Client: The target is a DUF4325 domain-containing protein from the Parcubacteria group: MGKTFIFNKERRGFYERMFRGINFLNFMIIELKKFGLTLTSRDDGREALAAFKPSLNNVSEHETIEIHFSGVNTFSPSWGDEFITPLFQIFGERLILVDMNNLSVQATINLLERIHKIKFNVA

The starting antibody Fv, numbered sequentially along each chain, is: VH: QVQLQQSDAELVKPGASVKISCKASGYTFTISFLHWVKQKPEQGLEWIGYIYQRYAVAKYNEKFKGKATLTADKSSSTAYMQLNSLTSEDSAVYFCKMADQAYWGQGTTLTVSS VL: DIVMTQSQKFMSTSLGNRVSVTCKASQNIMGFVAWFQQKPGQSPKTLIYSGEHRYSGVPDRFTGSGSGTDFTLTINNVQSEDLAEYFCQQSVFMSRTFGGGTKLEIK

Co-folded model of the target and the binder:
């Protein structure tokens, strides 16, 4: 099981297959629960973004990206900082956070806003 | 390309309320932010807020909370801004703008006068 | 609030010249600046978003540049229709503040 490179490559392939066929109707929806219900590992957050990045080629300059938190039980600053923060750096105000009722999600997003001195658009 | 048509100029008395409309033509109305901006006669610009019509969620500049209320009607592709408890400080031109479009609405002039 | 400062309130130039309108943010805004043109008696038109990206239909002679806190709108080969006021705006923080504007005159 110590196939760090192989394991990461296989995990990235899994994420990429999960996102095949993502909606292209003038916006993109990312359901974070598809990466798992407990999103706490920094390495997993980094790999999730790397697997997702090719799907960004289908998003025009003016389209929005919605991040859906529905179904996520735990969301840590480490995972969020590797996935959400880089997406904000790319999309700015076009990045929209949706379904943030979970307290772990709220706490993490609030912390990321304070650390990076930014404000996310929340639907 | 989306076009934004705003309601006509308003002349109102202090203490009244007004509701300004912004009608969009085009499919992007529901997948973009629609912003409202205030321009004072002396050329100051202030962001009021936006509405994300897909979920009917509005967010406000803190300075305009309680003053402005943003709503939308998807069936008519029309966004609304209601301004309450009007004073002379509310006299301005108000613009709507889609986040993904270069062109703004034509503006609605509001004059609050005794 | 983030203060957006346009230190040049007025500029005058001739047809065909290059002009640069500057804007300074009171803190790092990560390149999320927009530029607007407002011709006399008209509504604004957005020229540039996210620092350097032109909207469709905006002439190539309009170029956005800068980073961190210092941003520039450059107008190459100035035309008579460029008589307008130019505003910057930051779009990374909720207040979404505007600069005070720079009026361009064509002599």
């Amino acid at each position: 099981m110590g196939k760090t490179f192989i394991f990461n490559k296989e995990r990235r392939g899994f994420y990429e297959r999960m996102f095949r066929g993502i909606n292209f109707l003038n916006f993109m929806i990312i359901e974070l629960k598809k990466f798992g219900l407990t999103l706490t590992s920094r390495d997993d957050g980094r790999e999730a973004l790397a697997a997702f990045k090719p799907s960004l080629n289908n998003v025009s300059e003016h389209e929005t990206i919605e991040i859906h938190f529905s179904g996520v039980n735990t969301f840590s600053p480490s995972w969020g900082d590797e996935f959400i923060t880089p997406l904000f750096q790319i999309f700015g105000e076009r990045l929209i956070l949706v379904d943030m009722n979970n307290l772990s999600v709220q706490a993490t997003i609030n912390l990321l806003e304070r650390i990076h001195k930014i404000k996310f658009n929340v639907a | 390309q989306v076009q934004l048509q705003q309601s006509d100029a308003e002349l109102v008395k202090p203490g009244a309320s007004v509701k300004i409309s912004c009608k969009a033509s085009g499919y992007t109305f529901t997948i973009s932010f629609l912003h409202w901006v205030k321009q004072k006669p002396e050329q100051g610009l202030e962001w009021i807020g936006y509405i994300y019509q897909r979920y009917a969620v509005a967010k406000y500049n803190e300075k305009f909370k309680g003053k402005a209320t943003l709503t939308a009607d998807k069936s008519s592709s029309t966004a609304y801004m209601q301004l309450n408890s009007l004073t002379s400080e509310d006299s301005a031109v108000y613009f709507c703008k889609m986040a993904d479009q270069a062109y703004w609405g034509q503006g609605t002039t509001l004059t609050v006068s005794s | 609030d983030i203060v957006m400062t346009q230190s040049q309130k007025f500029m005058s130039t001739s047809l065909g010249n290059r002009v640069s309108v500057t804007c300074k943010a009171s803190q790092n805004i990560m390149g999320f600046v927009a530029w607007f043109q407002q011709k006399p008696g008209q509504s604004p038109k957005t020229l540039i978003y996210s620092g350097e990206h032109r909207y469709s239909g905006v002439p190539d002679r309009f170029t956005g540049s800068g980073s961190g806190t210092d941003f520039t709108l450059t107008i190459n080969n100035v035309q008579s229709e460029d008589l307008a006021e130019y505003f910057c705006q930051q779009s990374v923080f909720m207040s979404r503040t505007f600069g005070g504007g720079t009026k361009l005159e064509i002599k």

Consultant: All structures and binding outcomes here are computed, not measured.

Client: After heavy S32->H + Y52->F + Y55->N, does the binder attach better?

Consultant: No, it is predicted to attach less well. In the starting design, heavy S32 has no steady contact, while both CDR-H2 tyrosines hydrogen-bond to target E66 and lie against target A123. The variant has no reliable pose, so the cause is uncertain.

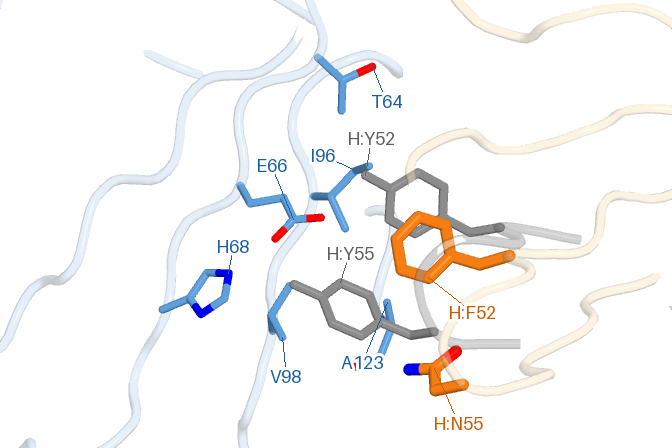
Heavy Y52->F + Y55->N near target E66, I96 and A123, with old side chains gray, new ones orange and target residues blue. In every panel, a dashed line is a polar contact in that particular model; the description keeps to bonds found in a majority of the models.

Client: Does heavy Y55->N with light F32->L + R96->P make the association less stable?

Consultant: Yes, the predicted association weakens. Besides heavy Y55, the variant gives up light F32's ring against target Q89 and G92, and light R96's salt bridge to target E93, which proline cannot form. Any could matter, since the new pose is unresolved.

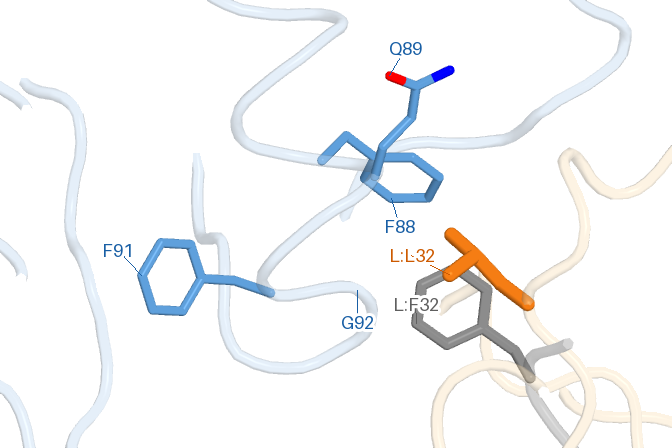
Light F32->L near target F88, Q89 and G92.

Client: Is heavy I31->Q + light M94->E harmful or helpful?

Consultant: Harmful, the predictions suggest. Heavy I31 rests on target N26 and F27, while light M94 only grazes target K119. Losing a hydrophobic neighbour for that phenylalanine may hurt, but there is no dependable pose to show it.

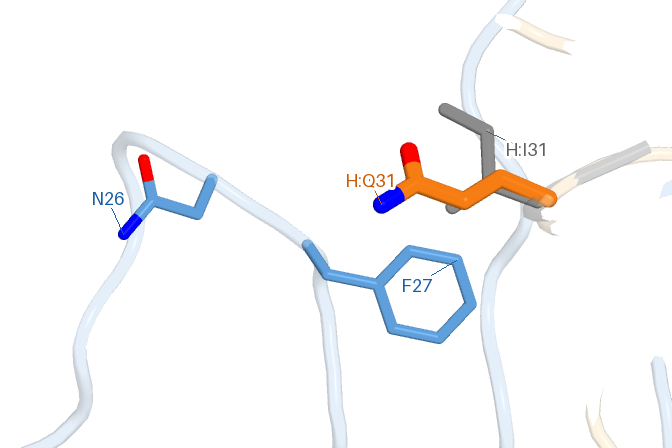
Heavy I31->Q beside target N26 and F27.

Client: Does heavy I31->H + V57->K + D100->G improve attachment?

Consultant: Yes, predicted attachment is far better. Heavy H31 in CDR-H1 keeps the contact with target F27 and adds backbone hydrogen bonds with target T64. Heavy K57 stays against target A123 and now bonds to its backbone. In CDR-H3, heavy D100 lay against target H62, whereas glycine offers a backbone hydrogen bond to target E93.

Removing an acid near that glutamate plausibly helps, though no change is isolated. This variant becomes the incumbent.

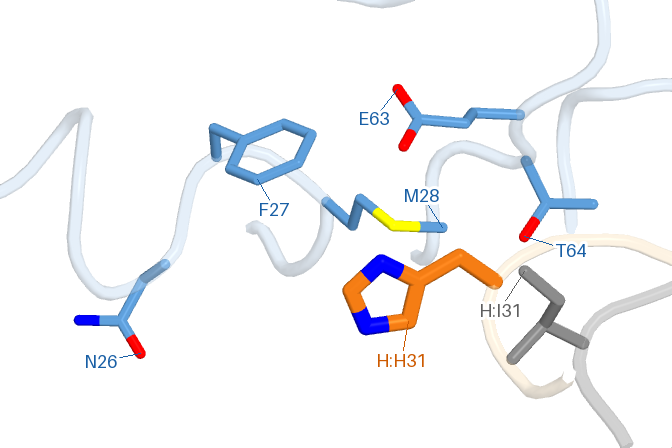
Heavy I31->H near target F27, E63 and T64.

Client: Does heavy Y27->I + Y52->F + K59->A destabilize the association?

Consultant: Yes, the model makes it far less stable. In the incumbent, heavy Y27 leans on target H62, heavy Y52 hydrogen-bonds to target T64 and E66, and heavy K59 bonds to target V122's backbone. The replacement side chains cannot form those bonds, but without a credible pose the loss stays unexplained.

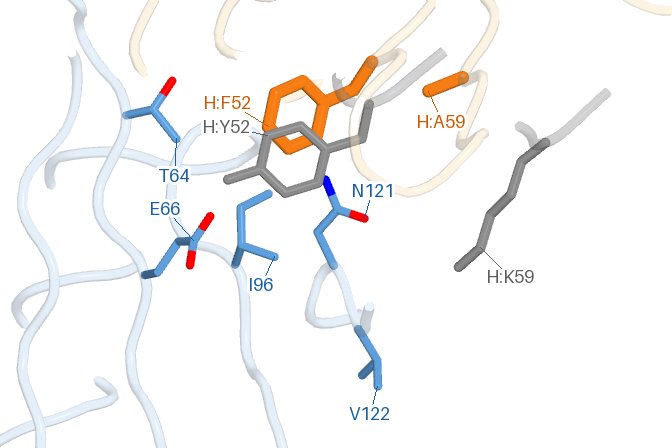
Heavy Y52->F + K59->A near target T64, E66 and V122.

Client: Does heavy Q101->G + light F32->Q harm or help?

Consultant: It is predicted to help greatly. Light F32 in CDR-L1 lay against target Q89 and G92. Glutamine instead meets target F88 and hydrogen-bonds to target Q89's backbone, which a phenyl ring cannot do. Heavy position 101 goes from no steady contact to brushing target E61 and H62.

Light S56 also gains hydrogen bonds to target E61, perhaps because glycine makes room. Both changes carry forward in the new incumbent.

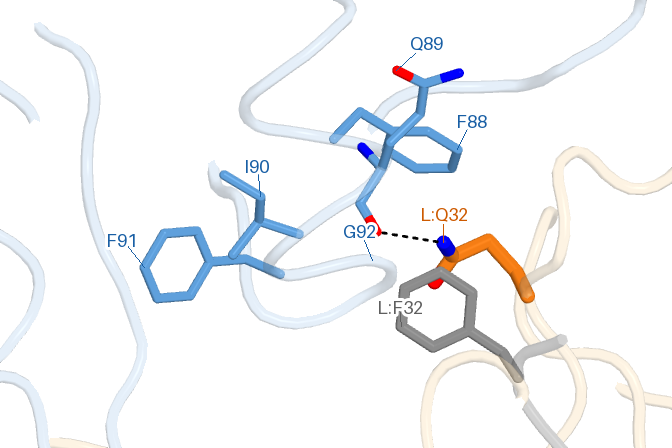
Light F32->Q beside target F88, Q89 and G92.

Client: With heavy Y50->H + Y55->I, does it attach better?

Consultant: No, it is expected to attach less well. Heavy position 50 only skims target N121 either way. Heavy Y55 bonded to target E66 and covered target V98 and A123, but isoleucine retains only the alanine contact. The tyrosine's reach and hydroxyl are probably missed.

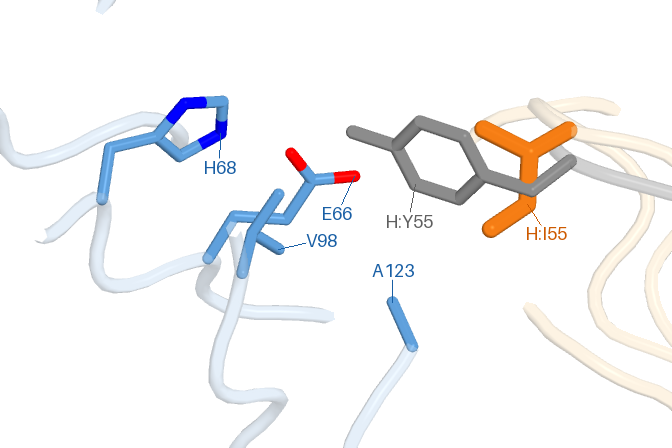
Heavy Y55->I near target E66, V98 and A123.

Client: Is the association less stable with heavy H31->L + A99->I and light R96->S?

Consultant: Yes, far less stable in the prediction. Heavy L31 still touches target F27 but loses the histidine's bonds to target E63 and T64. Light S96 drops the salt bridge to target E93. Heavy I99 presses on target E93 and R94, where alanine made little contact, and heavy F33 and H35 lose hold of that glutamate. Burying an acid while removing its partners is likely costly.

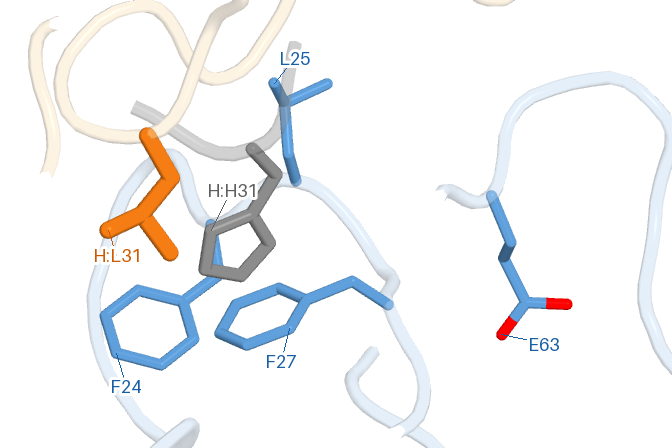
Heavy H31->L near target F27 and E63.

Client: Is heavy T28->W + Y52->H + M98->W harmful or helpful?

Consultant: Harmful, by the computation. Heavy W28 reaches target H62 and E63, where threonine had no steady contact, but heavy W98 loses methionine's contact with target H62. Heavy H52 trades hydrogen bonds to target T64 and E66 for one to target N121. The bulky rings may unsettle the fit, though the contacts identify no single cause.

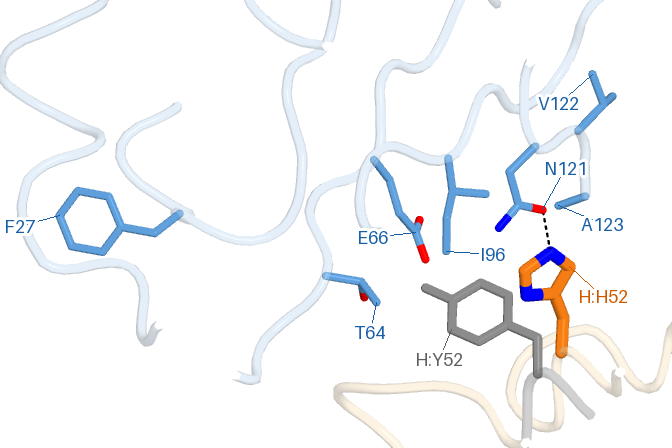
Heavy Y52->H among target T64, E66, I96 and N121.

Client: After heavy Y27->G with light Y55->L + F93->Q, is attachment better?

Consultant: No, it is modelled about as before. Heavy G27 gives up the contact with target H62, and light L55 touches target E61 as tyrosine did. Light Q93 swaps packing against target I118 and K119 for a bond to target K117's backbone. These three rings seem replaceable, and the incumbent stays.

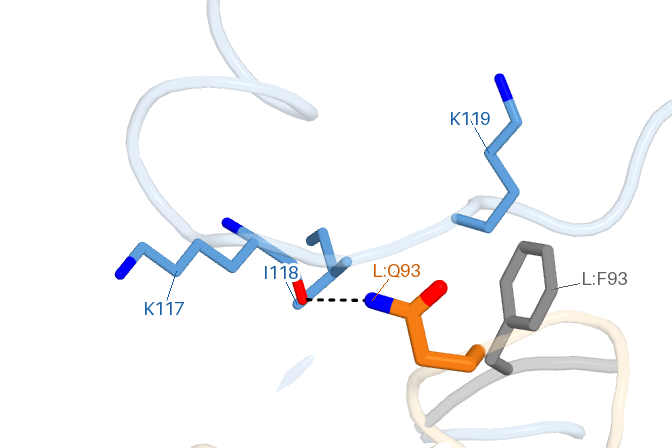
Light F93->Q beside target K117, I118 and K119.

Client: Does heavy Y52->F + A99->I with light Y55->I weaken the association?

Consultant: Yes, the predicted drop is large. Heavy F52 keeps target I96 but loses tyrosine's hydrogen bonds, while light I55 still meets target E61. Heavy I99 pushes against target T64, E93 and R94, and heavy F33 again loses target E93. Both variants with this isoleucine fare much worse, suggesting crowding.

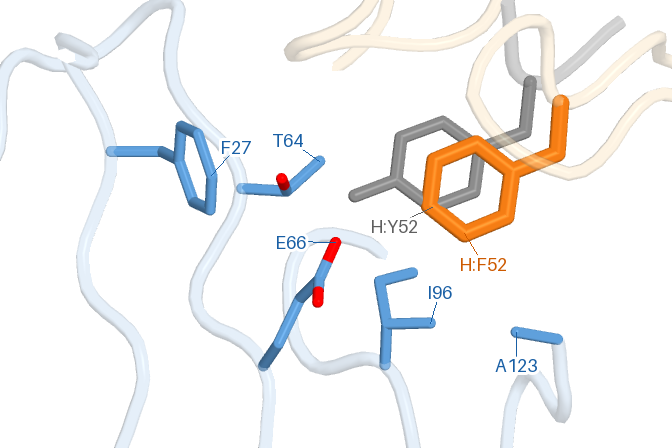
Heavy Y52->F near target T64, E66, I96 and A123.

Client: Is heavy R54->F + light Y49->E a harm or a help?

Consultant: A harm, according to the model. Heavy R54 in CDR-H2 lay on target F27 and formed a salt bridge with target E66; phenylalanine does neither. Light framework position 49 barely reaches the target before or after. The lost charge pair is a likely cause, although CDR-H1 also loses bonds to the target's backbone.

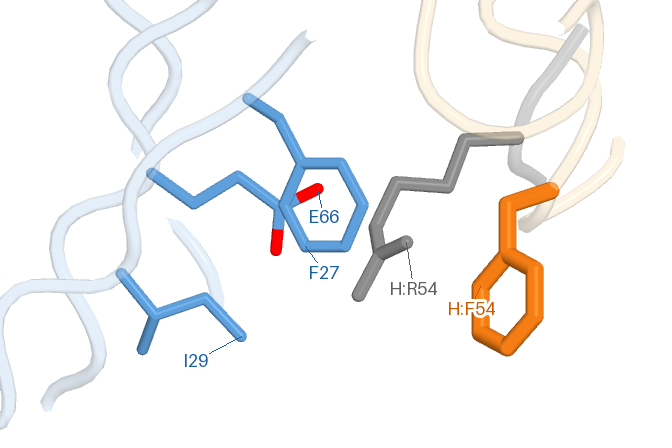
Heavy R54->F near target F27, I29 and E66.

Client: Does it attach better after heavy L34->M + Y52->F?

Consultant: No, predicted attachment is about the same. Heavy position 34 has no steady contact either way. Heavy F52 loses the bonds to target T64 and E66 but lies against target I96, N121 and A123. The hydroxyl therefore looks dispensable, and earlier losses involving this change probably owe more to its companions.

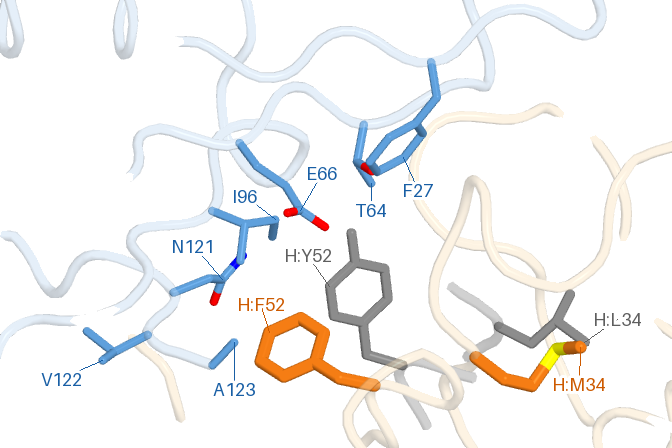
Heavy L34->M + Y52->F, with target T64, E66, I96 and N121.

Client: Does heavy T28->I + light M94->N make the association less stable?

Consultant: No, computed stability is about the same. Heavy position 28 stays clear of the target, and light position 94 goes from grazing target K119 and N121 to resting on the lysine. Both seem peripheral, so the incumbent stands.

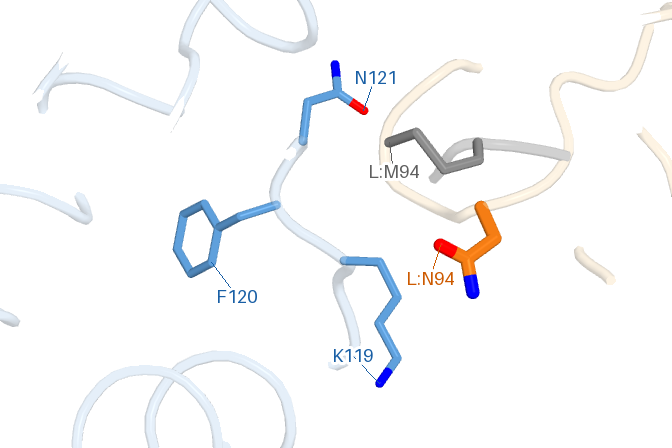
Light M94->N near target K119 and N121.

Client: Which design is best overall?

Consultant: The one with heavy I31->H + V57->K + D100->G + Q101->G and light F32->Q, predicted to bind far better than the start, in a confidently modelled pose: VH: QVQLQQSDAELVKPGASVKISCKASGYTFTHSFLHWVKQKPEQGLEWIGYIYQRYAKAKYNEKFKGKATLTADKSSSTAYMQLNSLTSEDSAVYFCKMAGGAYWGQGTTLTVSS VL: DIVMTQSQKFMSTSLGNRVSVTCKASQNIMGQVAWFQQKPGQSPKTLIYSGEHRYSGVPDRFTGSGSGTDFTLTINNVQSEDLAEYFCQQSVFMSRTFGGGTKLEIK

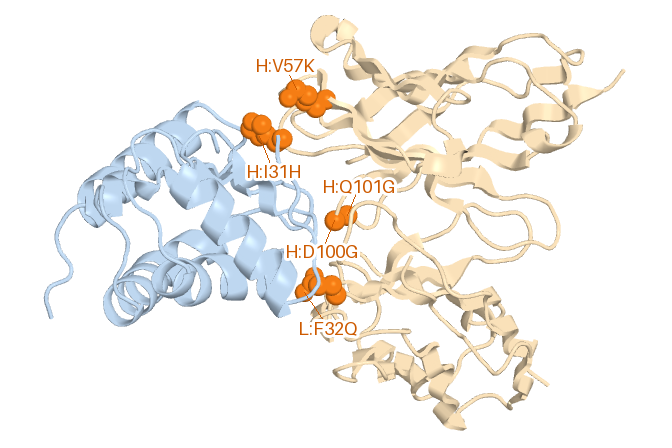
The final complex, with the target pale blue, the binder pale orange and side chains differing from the start as orange spheres.

Client: What does this target want from a binder?

Consultant: The predictions favor hydrogen-bonding and positive partners for its glutamates: heavy H31 for target E63, heavy R54 and Y55 for target E66, heavy H35 and light R96 for target E93, and light S56 for target E61. They also favor light Q32 bonding to the target's backbone, and small residues at heavy 99 to 101.

Hydrophobic contact comes from heavy F33 and a tyrosine or phenylalanine at heavy 52 on target I96, and from light M30 and V92 on target F88 and I118.

They disfavor bulk at heavy 99, shortening heavy Y55 and removing either salt-bridging arginine, though each of these inferences rests on variants with several changes.